The starting design was an antibody Fv that lay across a largely helical face of the bacterial ribonuclease VapC, with its light chain (LC) making most of the contacts and its heavy chain (HC) the rest.

The target sequence: MITAVDSSVLLDVFLPDPDHGPASAAALRRCLAEGSLIACDVVWAEVAPRFPSEDLVRRAMGELGVAFVAQDEETALLAGSAWRAYRRAGGRRERLVPGFLVGAHARLRADRLLTRDRGFYRRWFRGLRLVEPTP

The starting design: VH: EVQLVESGGGLVQPGGSLRLSCAASGFTFSDYAMHWVRQAPGKGLEWVAGIYPSSGSTYYADSVKGRFTISADTSKNTAYLQMNSLRAEDTAVYYCARYDVNGVLYVDYWGQGTLVTVSS VL: DIQMTQSPSSLSASVGDRVTITCRASQFILSIFLAWYQQKPGKAPKLLIYGASSLQSGVPSRFSGSGSGTDFTLTISSLQPEDFATYYCQQDRHAYLTFGQGTKVEIK

Computed backbone of the complex, before any changes:
Amino acid sequence: MITAVDSSVLLDVFLPDPDHGPASAAALRRCLAEGSLIACDVVWAEVAPRFPSEDLVRRAMGELGVAFVAQDEETALLAGSAWRAYRRAGGRRERLVPGFLVGAHARLRADRLLTRDRGFYRRWFRGLRLVEPTP
Amino acid sequence: EVQLVESGGGLVQPGGSLRLSCAASGFTFSDYAMHWVRQAPGKGLEWVAGIYPSSGSTYYADSVKGRFTISADTSKNTAYLQMNSLRAEDTAVYYCARYDVNGVLYVDYWGQGTLVTVSS
Amino acid sequence: DIQMTQSPSSLSASVGDRVTITCRASQFILSIFLAWYQQKPGKAPKLLIYGASSLQSGVPSRFSGSGSGTDFTLTISSLQPEDFATYYCQQDRHAYLTFGQGTKVEIK
Repeated sequence: MITAVDSSVLLDVFLPDPDHGPASAAALRRCLAEGSLIACDVVWAEVAPRFPSEDLVRRAMGELGVAFVAQDEETALLAGSAWRAYRRAGGRRERLVPGFLVGAHARLRADRLLTRDRGFYRRWFRGLRLVEPTP
Repeated sequence: EVQLVESGGGLVQPGGSLRLSCAASGFTFSDYAMHWVRQAPGKGLEWVAGIYPSSGSTYYADSVKGRFTISADTSKNTAYLQMNSLRAEDTAVYYCARYDVNGVLYVDYWGQGTLVTVSS
Repeated sequence: DIQMTQSPSSLSASVGDRVTITCRASQFILSIFLAWYQQKPGKAPKLLIYGASSLQSGVPSRFSGSGSGTDFTLTISSLQPEDFATYYCQQDRHAYLTFGQGTKVEIK
């Protein structure tokens, strides 16, 4: 089973967040034990500024078992489709929200998405299985 | 130059209270977590408490939870440790430590320490 | 709770010796949270190694760190007179810091 993970869960571990960190760390371990973990380029870019060097980012992600899996044409076009649906529903943002890229990537390259933001992904990515950290 | 200066240590009776201060200079105080680490005579290092001034979040070792309170005043660049219900086992040198939260998490600067002695 | 166990608790060595100190975590930890400190008597600790293997600015290159998972090592390639001190490993799990019990390095 392939689990995509978003930056909220990873940052709970890397900040660290003492309130959310334990649950997010446990969820990452469980999801890795059930298969593999992946994260797209947007997630890597959101996490990287927490580290003083690229070497340390690579080591941290590698030790968690999180593989880099880039966006491609299919994931980009799905993100654009979800963005269009957002605009048609009255969404007023001028630029594509990074969550559309994360959701599209998870929908097409993974079996589920590990996130703390279920509402956004449930609304814009129907059929995407969601998993969240549990206390 | 980064400096951390602890003060407020001294002799106190069991059950007493003491307030430690850590005056910080040479860096943007709100960008760092501040921690207290203690060392009993002839013993190793023991973490006591931490605070993230930007969020106000506080964390405590089980041995001091409910008795000690860490706080910070960003306008004075100062962290505090309020120690209540002191016990003989709280006797130690108390270090203030700066904790980098903008990268890999580690203590990069230590104060000189202030001695707290809890004795009848 | 994660316990950090250092080995040995003390050692005696001569100037020029290669010294190896180990630190074992009771559970898996990320190497980015593993640090090594040096403390001389009557002084505050001083950071040597962060991220398990990254050398802090101003620390001599004879110091090195390695390891991942549960097993970590501090190595001094050629011991100098100023290196006689107590060494501590430290980890940060969810903002709760834990130190090893220390390893005292003494002159033989």

Every structure here was computed, and every verdict on binding was a prediction from a modeled interface, not a measurement. Binder residues are marked HC or LC, and unmarked residues belong to the target. Numbering runs sequentially along each chain.

In CDR-L1, LC Leu30, LC Ile32 and LC Phe33 gathered around Phe14, while LC Ser31 hydrogen-bonded to Glu63. CDR-L2 formed hydrogen bonds with Arg59. CDR-L3 lay over Pro18, Gly21 and Pro22, and brought LC Arg93 near the like-charged Arg29. HC Tyr59 rested on Pro18, HC Val104 on Pro52 and Leu56, and HC Leu105 on Leu15 and Pro16.

With LC Tyr96Leu, the first candidate, the predicted hold on the target was about unchanged. Neither the aromatic ring nor the smaller leucine made steady contact with the target from this CDR-L3 position. The starting sequence remained the working design.

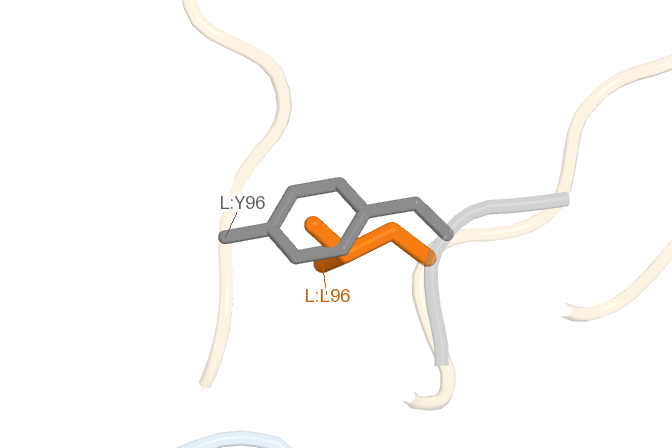
LC Tyr96Leu, with the old side chain gray and the new one orange; target residues, blue in the close-ups, are here too distant to be drawn. Throughout, dashed lines are the polar contacts of just the one model drawn; the description keeps to bonds found in a majority of the models.

The next candidate carried HC Tyr99Asp + LC Ser53Asp, and predicted binding improved. In CDR-L2, the serine's hydrogen bond to Arg59 became a salt bridge, pairing a carboxylate with the positive guanidinium group. HC position 99 had no steady target contact before or after, but farther along CDR-H3, HC Val104 gained packing against Phe14 and Arg50 and a main-chain hydrogen bond with Arg50. Either the charge pair or a resettled loop could have accounted for the gain. Both mutations were carried forward.

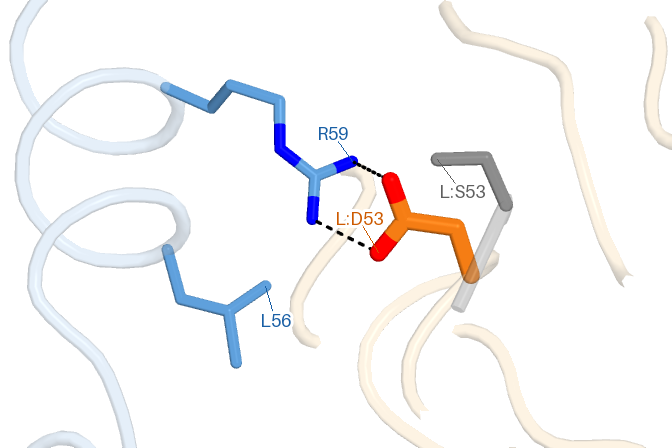
LC Ser53Asp beside target Leu56 and Arg59.

A candidate bearing LC His94Phe fell far short of the working design in predicted binding. The histidine had lain against Gly21 and Pro22 in a target helix. With phenylalanine, also a flat ring but larger and nonpolar, the complex could not be modeled reliably, leaving no contacts to explain the loss. Histidine stayed.

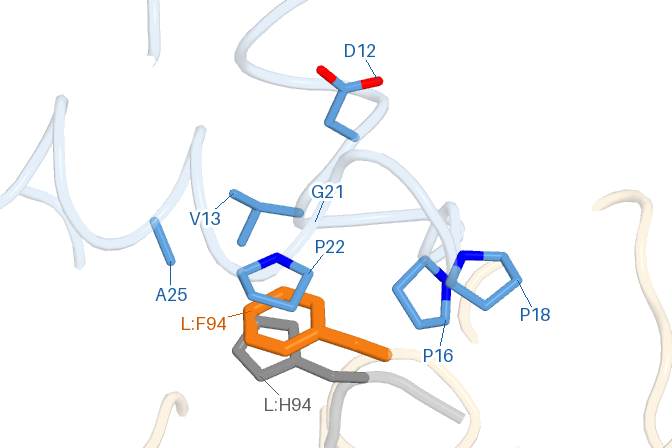
LC His94Phe with target Val13, Pro16, Pro18, Gly21, Pro22 and Ala25.

Against the working design, HC Asn102Gly was predicted to give a far poorer binder. The asparagine, in CDR-H3, had made a backbone hydrogen bond to Arg50, and the mutant found no dependable position on the target. Glycine keeps the backbone atoms but allows them much more freedom, so the asparagine may have helped shape the loop for that bond. The mutation was dropped.

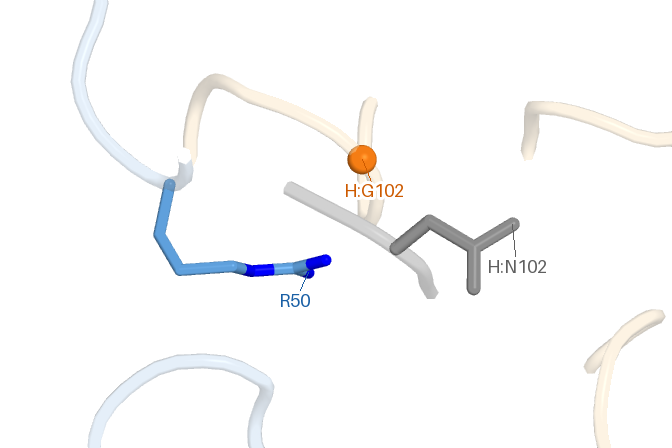
HC Asn102Gly beside target Arg50.

For HC Gly103Asp, one residue along, predicted affinity went up. The glycine had only grazed Leu15 and Arg50, and the aspartate grazed these and Pro49. No salt bridge appeared, so the contacts explained little. A negative charge near Arg50, or a less flexible loop, may have helped. The mutation joined the working design.

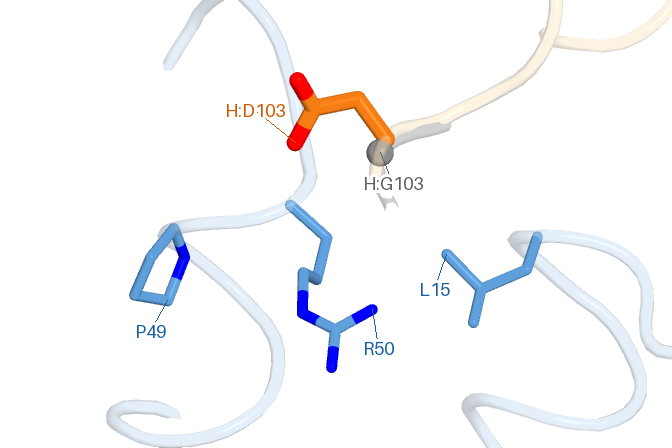
HC Gly103Asp with target Leu15, Pro49 and Arg50.

When placed in the working design, HC Asp103Glu + HC Val104Ile + LC Gly51Ile + LC His94Thr appeared unfavorable to modeled binding. The longer HC Glu103 brushed Pro52 instead of Arg50. HC Ile104 still met Phe51 but lacked the valine's packing and main-chain bond with Arg50, and HC Asn102 lost its bond there too. LC Thr94 gave up Gly21 and Pro22, and LC Ile32 left Phe14 and Ala60.

There were gains as well: LC Ile51 lay against Leu56 and made a backbone bond to Arg59, where glycine had only slight contact, and LC Phe28 reached Arg29. These apparently did not offset the losses, and none of the mutations was kept.

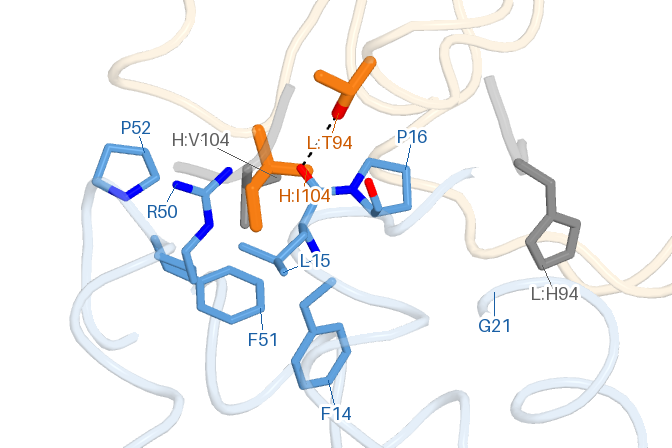
HC Val104Ile + LC His94Thr with target residues including Phe14, Pro16, Gly21, Arg50 and Phe51.

With HC Tyr52Trp + HC Ser57His + HC Tyr59Trp + LC His94Phe, the computed hold loosened. In CDR-H2, both tryptophans rested on Pro18 as the tyrosines had, and HC His57 kept the serine's hydrogen bond to Asp19 while adding packing. HC Trp59, however, lacked the tyrosine's hydroxyl and made no bond to Asp19. LC Phe94 covered Ala25 as well as Gly21 and Pro22. The missing hydrogen bond was a plausible cost, though it was not tested alone. The working design stood.

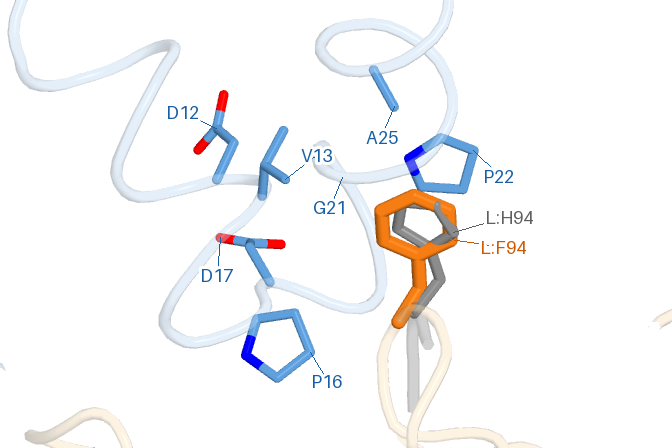
LC His94Phe among target Val13, Pro16, Asp17, Gly21, Pro22 and Ala25.

The candidate carrying HC Asn102Val + HC Val104Trp + LC Ile32Arg + LC Arg93Asp greatly underperformed the working design in predicted binding. No trustworthy complex emerged. Removing the like-charge pairing with Arg29 might have been useful, but the set also altered both residues whose backbones bonded to Arg50, and put a charge where LC Ile32 had nestled among nonpolar Phe14, Phe51 and Ala60. Any of these could have been disruptive, and all were discarded.

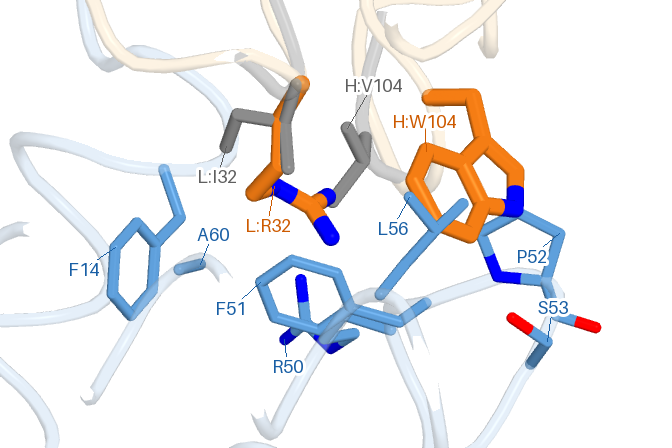
HC Val104Trp + LC Ile32Arg laid onto the earlier design's pose, with target Phe14, Arg50, Phe51, Leu56 and Ala60.

Compared with the working design, LC Ile32Thr + LC Gly51Asn + LC Asp53Arg + LC Ser54Met was predicted to make a much poorer binder. Again the Fv could not be placed with confidence. Threonine offered less nonpolar surface to the patch around Phe14, and arginine replaced the salt-bridge partner of Arg59 with a like charge. These seemed likelier causes than the changes at LC positions 51 and 54, which had only skimmed the target. The set was not retained.

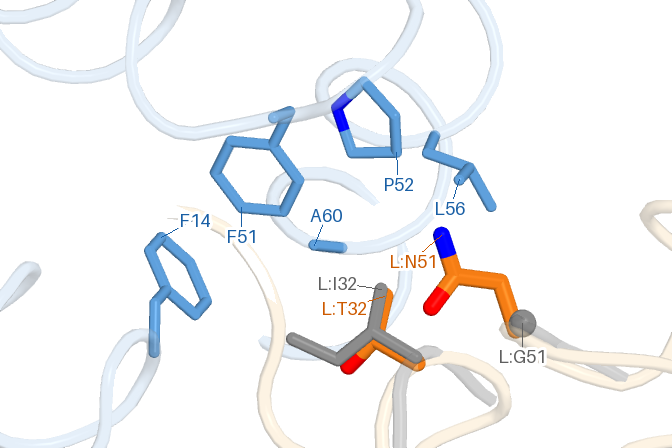
LC Ile32Thr + LC Gly51Asn laid onto the earlier design's pose, with target Phe14, Phe51, Pro52, Leu56 and Ala60.

For LC Ala95Gly, predicted affinity rose. The alanine had rested on Pro18, whereas glycine made only glancing contact with Pro16 and Pro18, and nearby LC Asp92 came to lie against Pro16. Removing a methyl group may have let CDR-L3 settle more comfortably along this proline-rich loop. The glycine was carried forward.

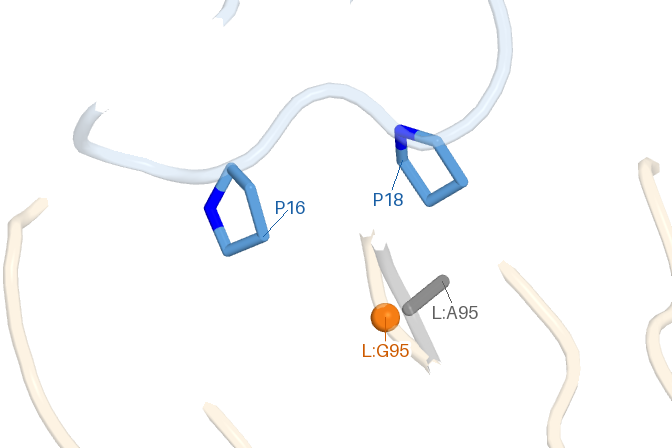
LC Ala95Gly beside target Pro16 and Pro18.

Placed in this new working design, LC Tyr96Leu appeared unfavorable to predicted binding. As before, neither side chain held a steady target contact, so the contacts did not explain the result. A once neutral mutation had become costly, perhaps because the loop behaved differently with glycine next door. Tyrosine stayed.

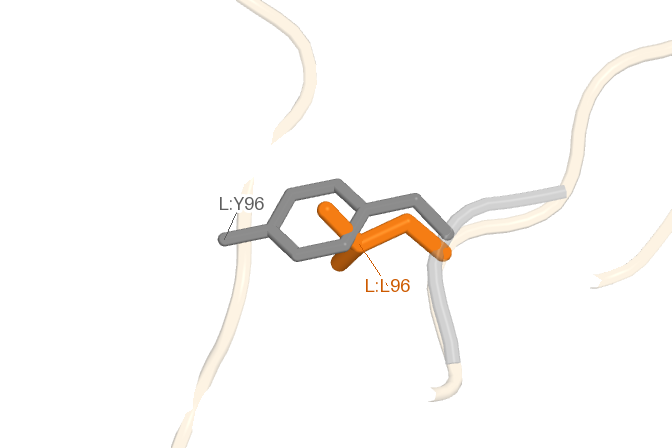
LC Tyr96Leu, with no target residue near enough to be drawn.

With HC Asp100Tyr + LC His94Phe + LC Tyr96Leu + LC Leu97Trp, the modeled hold tightened. LC Phe94 extended the histidine's footprint on Gly21 and Pro22 to Ala25, a nonpolar surface suited to a phenyl ring. HC Tyr100 lost the aspartate's faint contact with Leu15, and LC positions 96 and 97 still had no steady partner on the target. Elsewhere, LC Phe33 moved from Phe14 to Val13, LC Gly67 replaced LC Gly51 in a backbone bond to Arg59, and LC Asp92 left Pro16.

Two mutations that had each been harmful alone thus formed part of an improvement. The new aromatic residues at HC position 100 and LC position 97 may have reshaped the loops from within, but no single mutation could be credited. All four entered the working design.

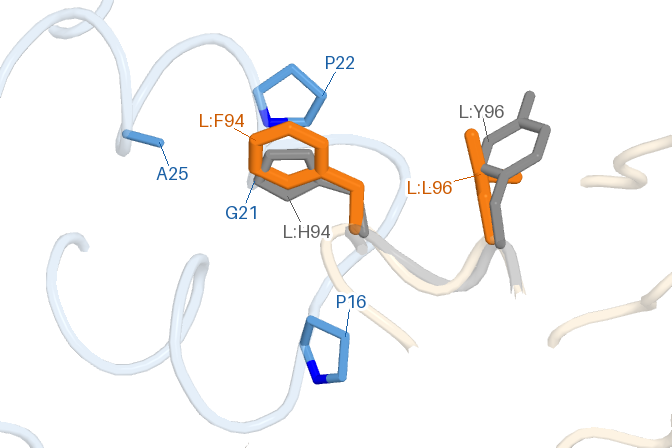
LC His94Phe + LC Tyr96Leu with target Pro16, Gly21, Pro22 and Ala25.

With LC Leu30Ile, the predicted grip weakened. Leucine had lain against Phe14 and Glu63, while isoleucine met Leu64 instead. LC Phe33 returned from Val13 to Phe14, and LC Phe94 picked up Val13 and Pro16. Since the two side chains are isomers, the loss probably reflected shape, with branching next to the backbone fitting this site less well. Leucine was kept.

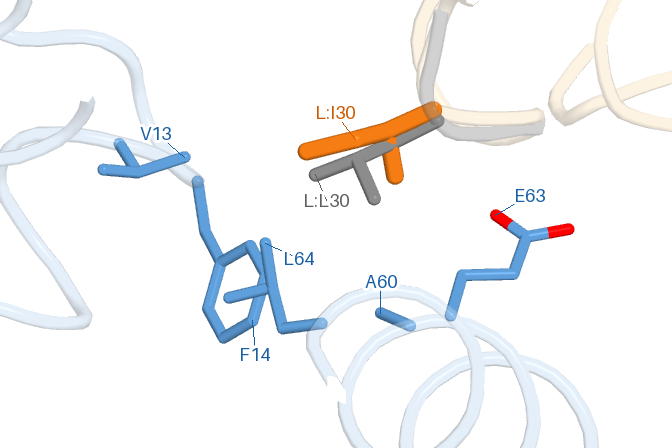
LC Leu30Ile with target Val13, Phe14, Ala60, Glu63 and Leu64.

Another candidate combined HC Tyr59His + HC Asp103Ile + LC Ser54Leu + LC Phe94Val, and predicted binding worsened sharply. New packing appeared, including HC Ile103 on Phe14 and Phe51 as well as Arg50, and LC Leu54 on Leu56. However, LC Val94 abandoned Gly21, Pro22 and Ala25 for Pro16 and Pro18. HC His59 stayed on Pro18 without bonding to Asp19, HC Ser55 and HC Ser57 also lost their bonds to Asp19, and HC Tyr52 left Pro18. Added nonpolar contact apparently could not replace the polar network and the ring on the helix. The mutations were rejected.

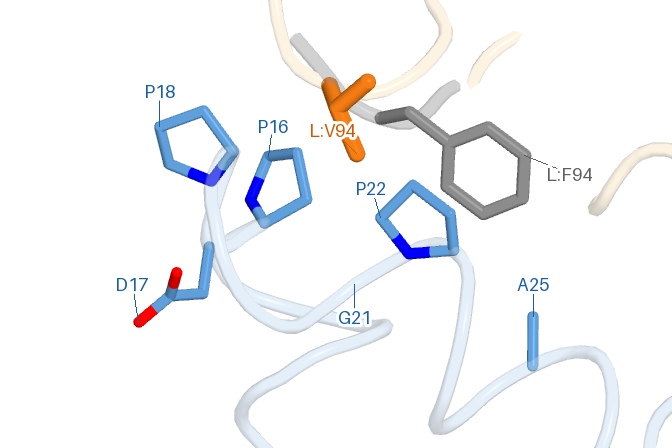
LC Phe94Val with target Pro16, Asp17, Pro18, Gly21, Pro22 and Ala25.

The best design overall therefore carried HC Tyr99Asp + HC Asp100Tyr + HC Gly103Asp + LC Ser53Asp + LC His94Phe + LC Ala95Gly + LC Tyr96Leu + LC Leu97Trp. It was predicted to bind far better than the start, through a confidently modeled interface.

The final design: VH: EVQLVESGGGLVQPGGSLRLSCAASGFTFSDYAMHWVRQAPGKGLEWVAGIYPSSGSTYYADSVKGRFTISADTSKNTAYLQMNSLRAEDTAVYYCARDYVNDVLYVDYWGQGTLVTVSS VL: DIQMTQSPSSLSASVGDRVTITCRASQFILSIFLAWYQQKPGKAPKLLIYGADSLQSGVPSRFSGSGSGTDFTLTISSLQPEDFATYYCQQDRFGLWTFGQGTKVEIK

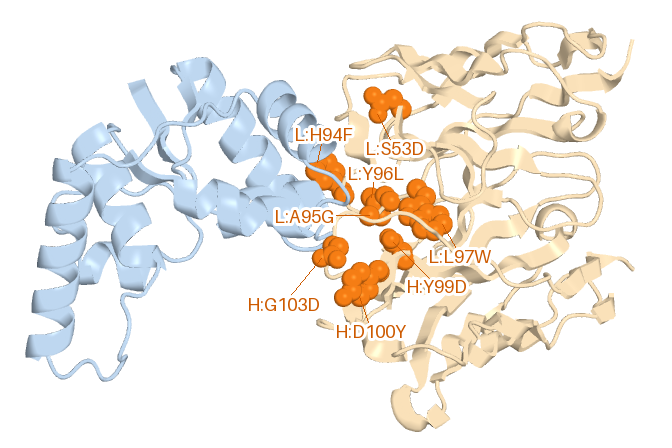
The whole final complex, with the target pale blue, the binder pale orange and side chains that differ from the start as orange spheres.

The predictions for this target favored closely fitted aliphatic side chains around Phe14 and Phe51, namely LC Leu30, LC Ile32 and HC Val104. Beside that patch they favored polar partners for the target's charges: an acid at LC position 53 for Arg59, LC Ser31 for Arg59 and Glu63, and the hydroxyl-bearing HC Ser55, HC Ser57 and HC Tyr59 for Asp19. Arg50 was best met by the backbones of HC Asn102 and HC Val104, with aspartate between them. HC Tyr52 and HC Tyr59 covered Pro18, glycine was preferred at LC position 95, and a ring at LC position 94 suited Gly21 and Pro22, although phenylalanine was favored there only alongside particular CDR-H3 and CDR-L3 mutations.

The predictions disfavored glycine at HC position 102 and isoleucine at LC position 30. On the weaker evidence of combined mutations, they also argued against polar or charged residues at LC position 32, a positive charge facing Arg59, and extra hydrophobic bulk gained at the expense of hydrogen bonds to Asp19 or Arg50.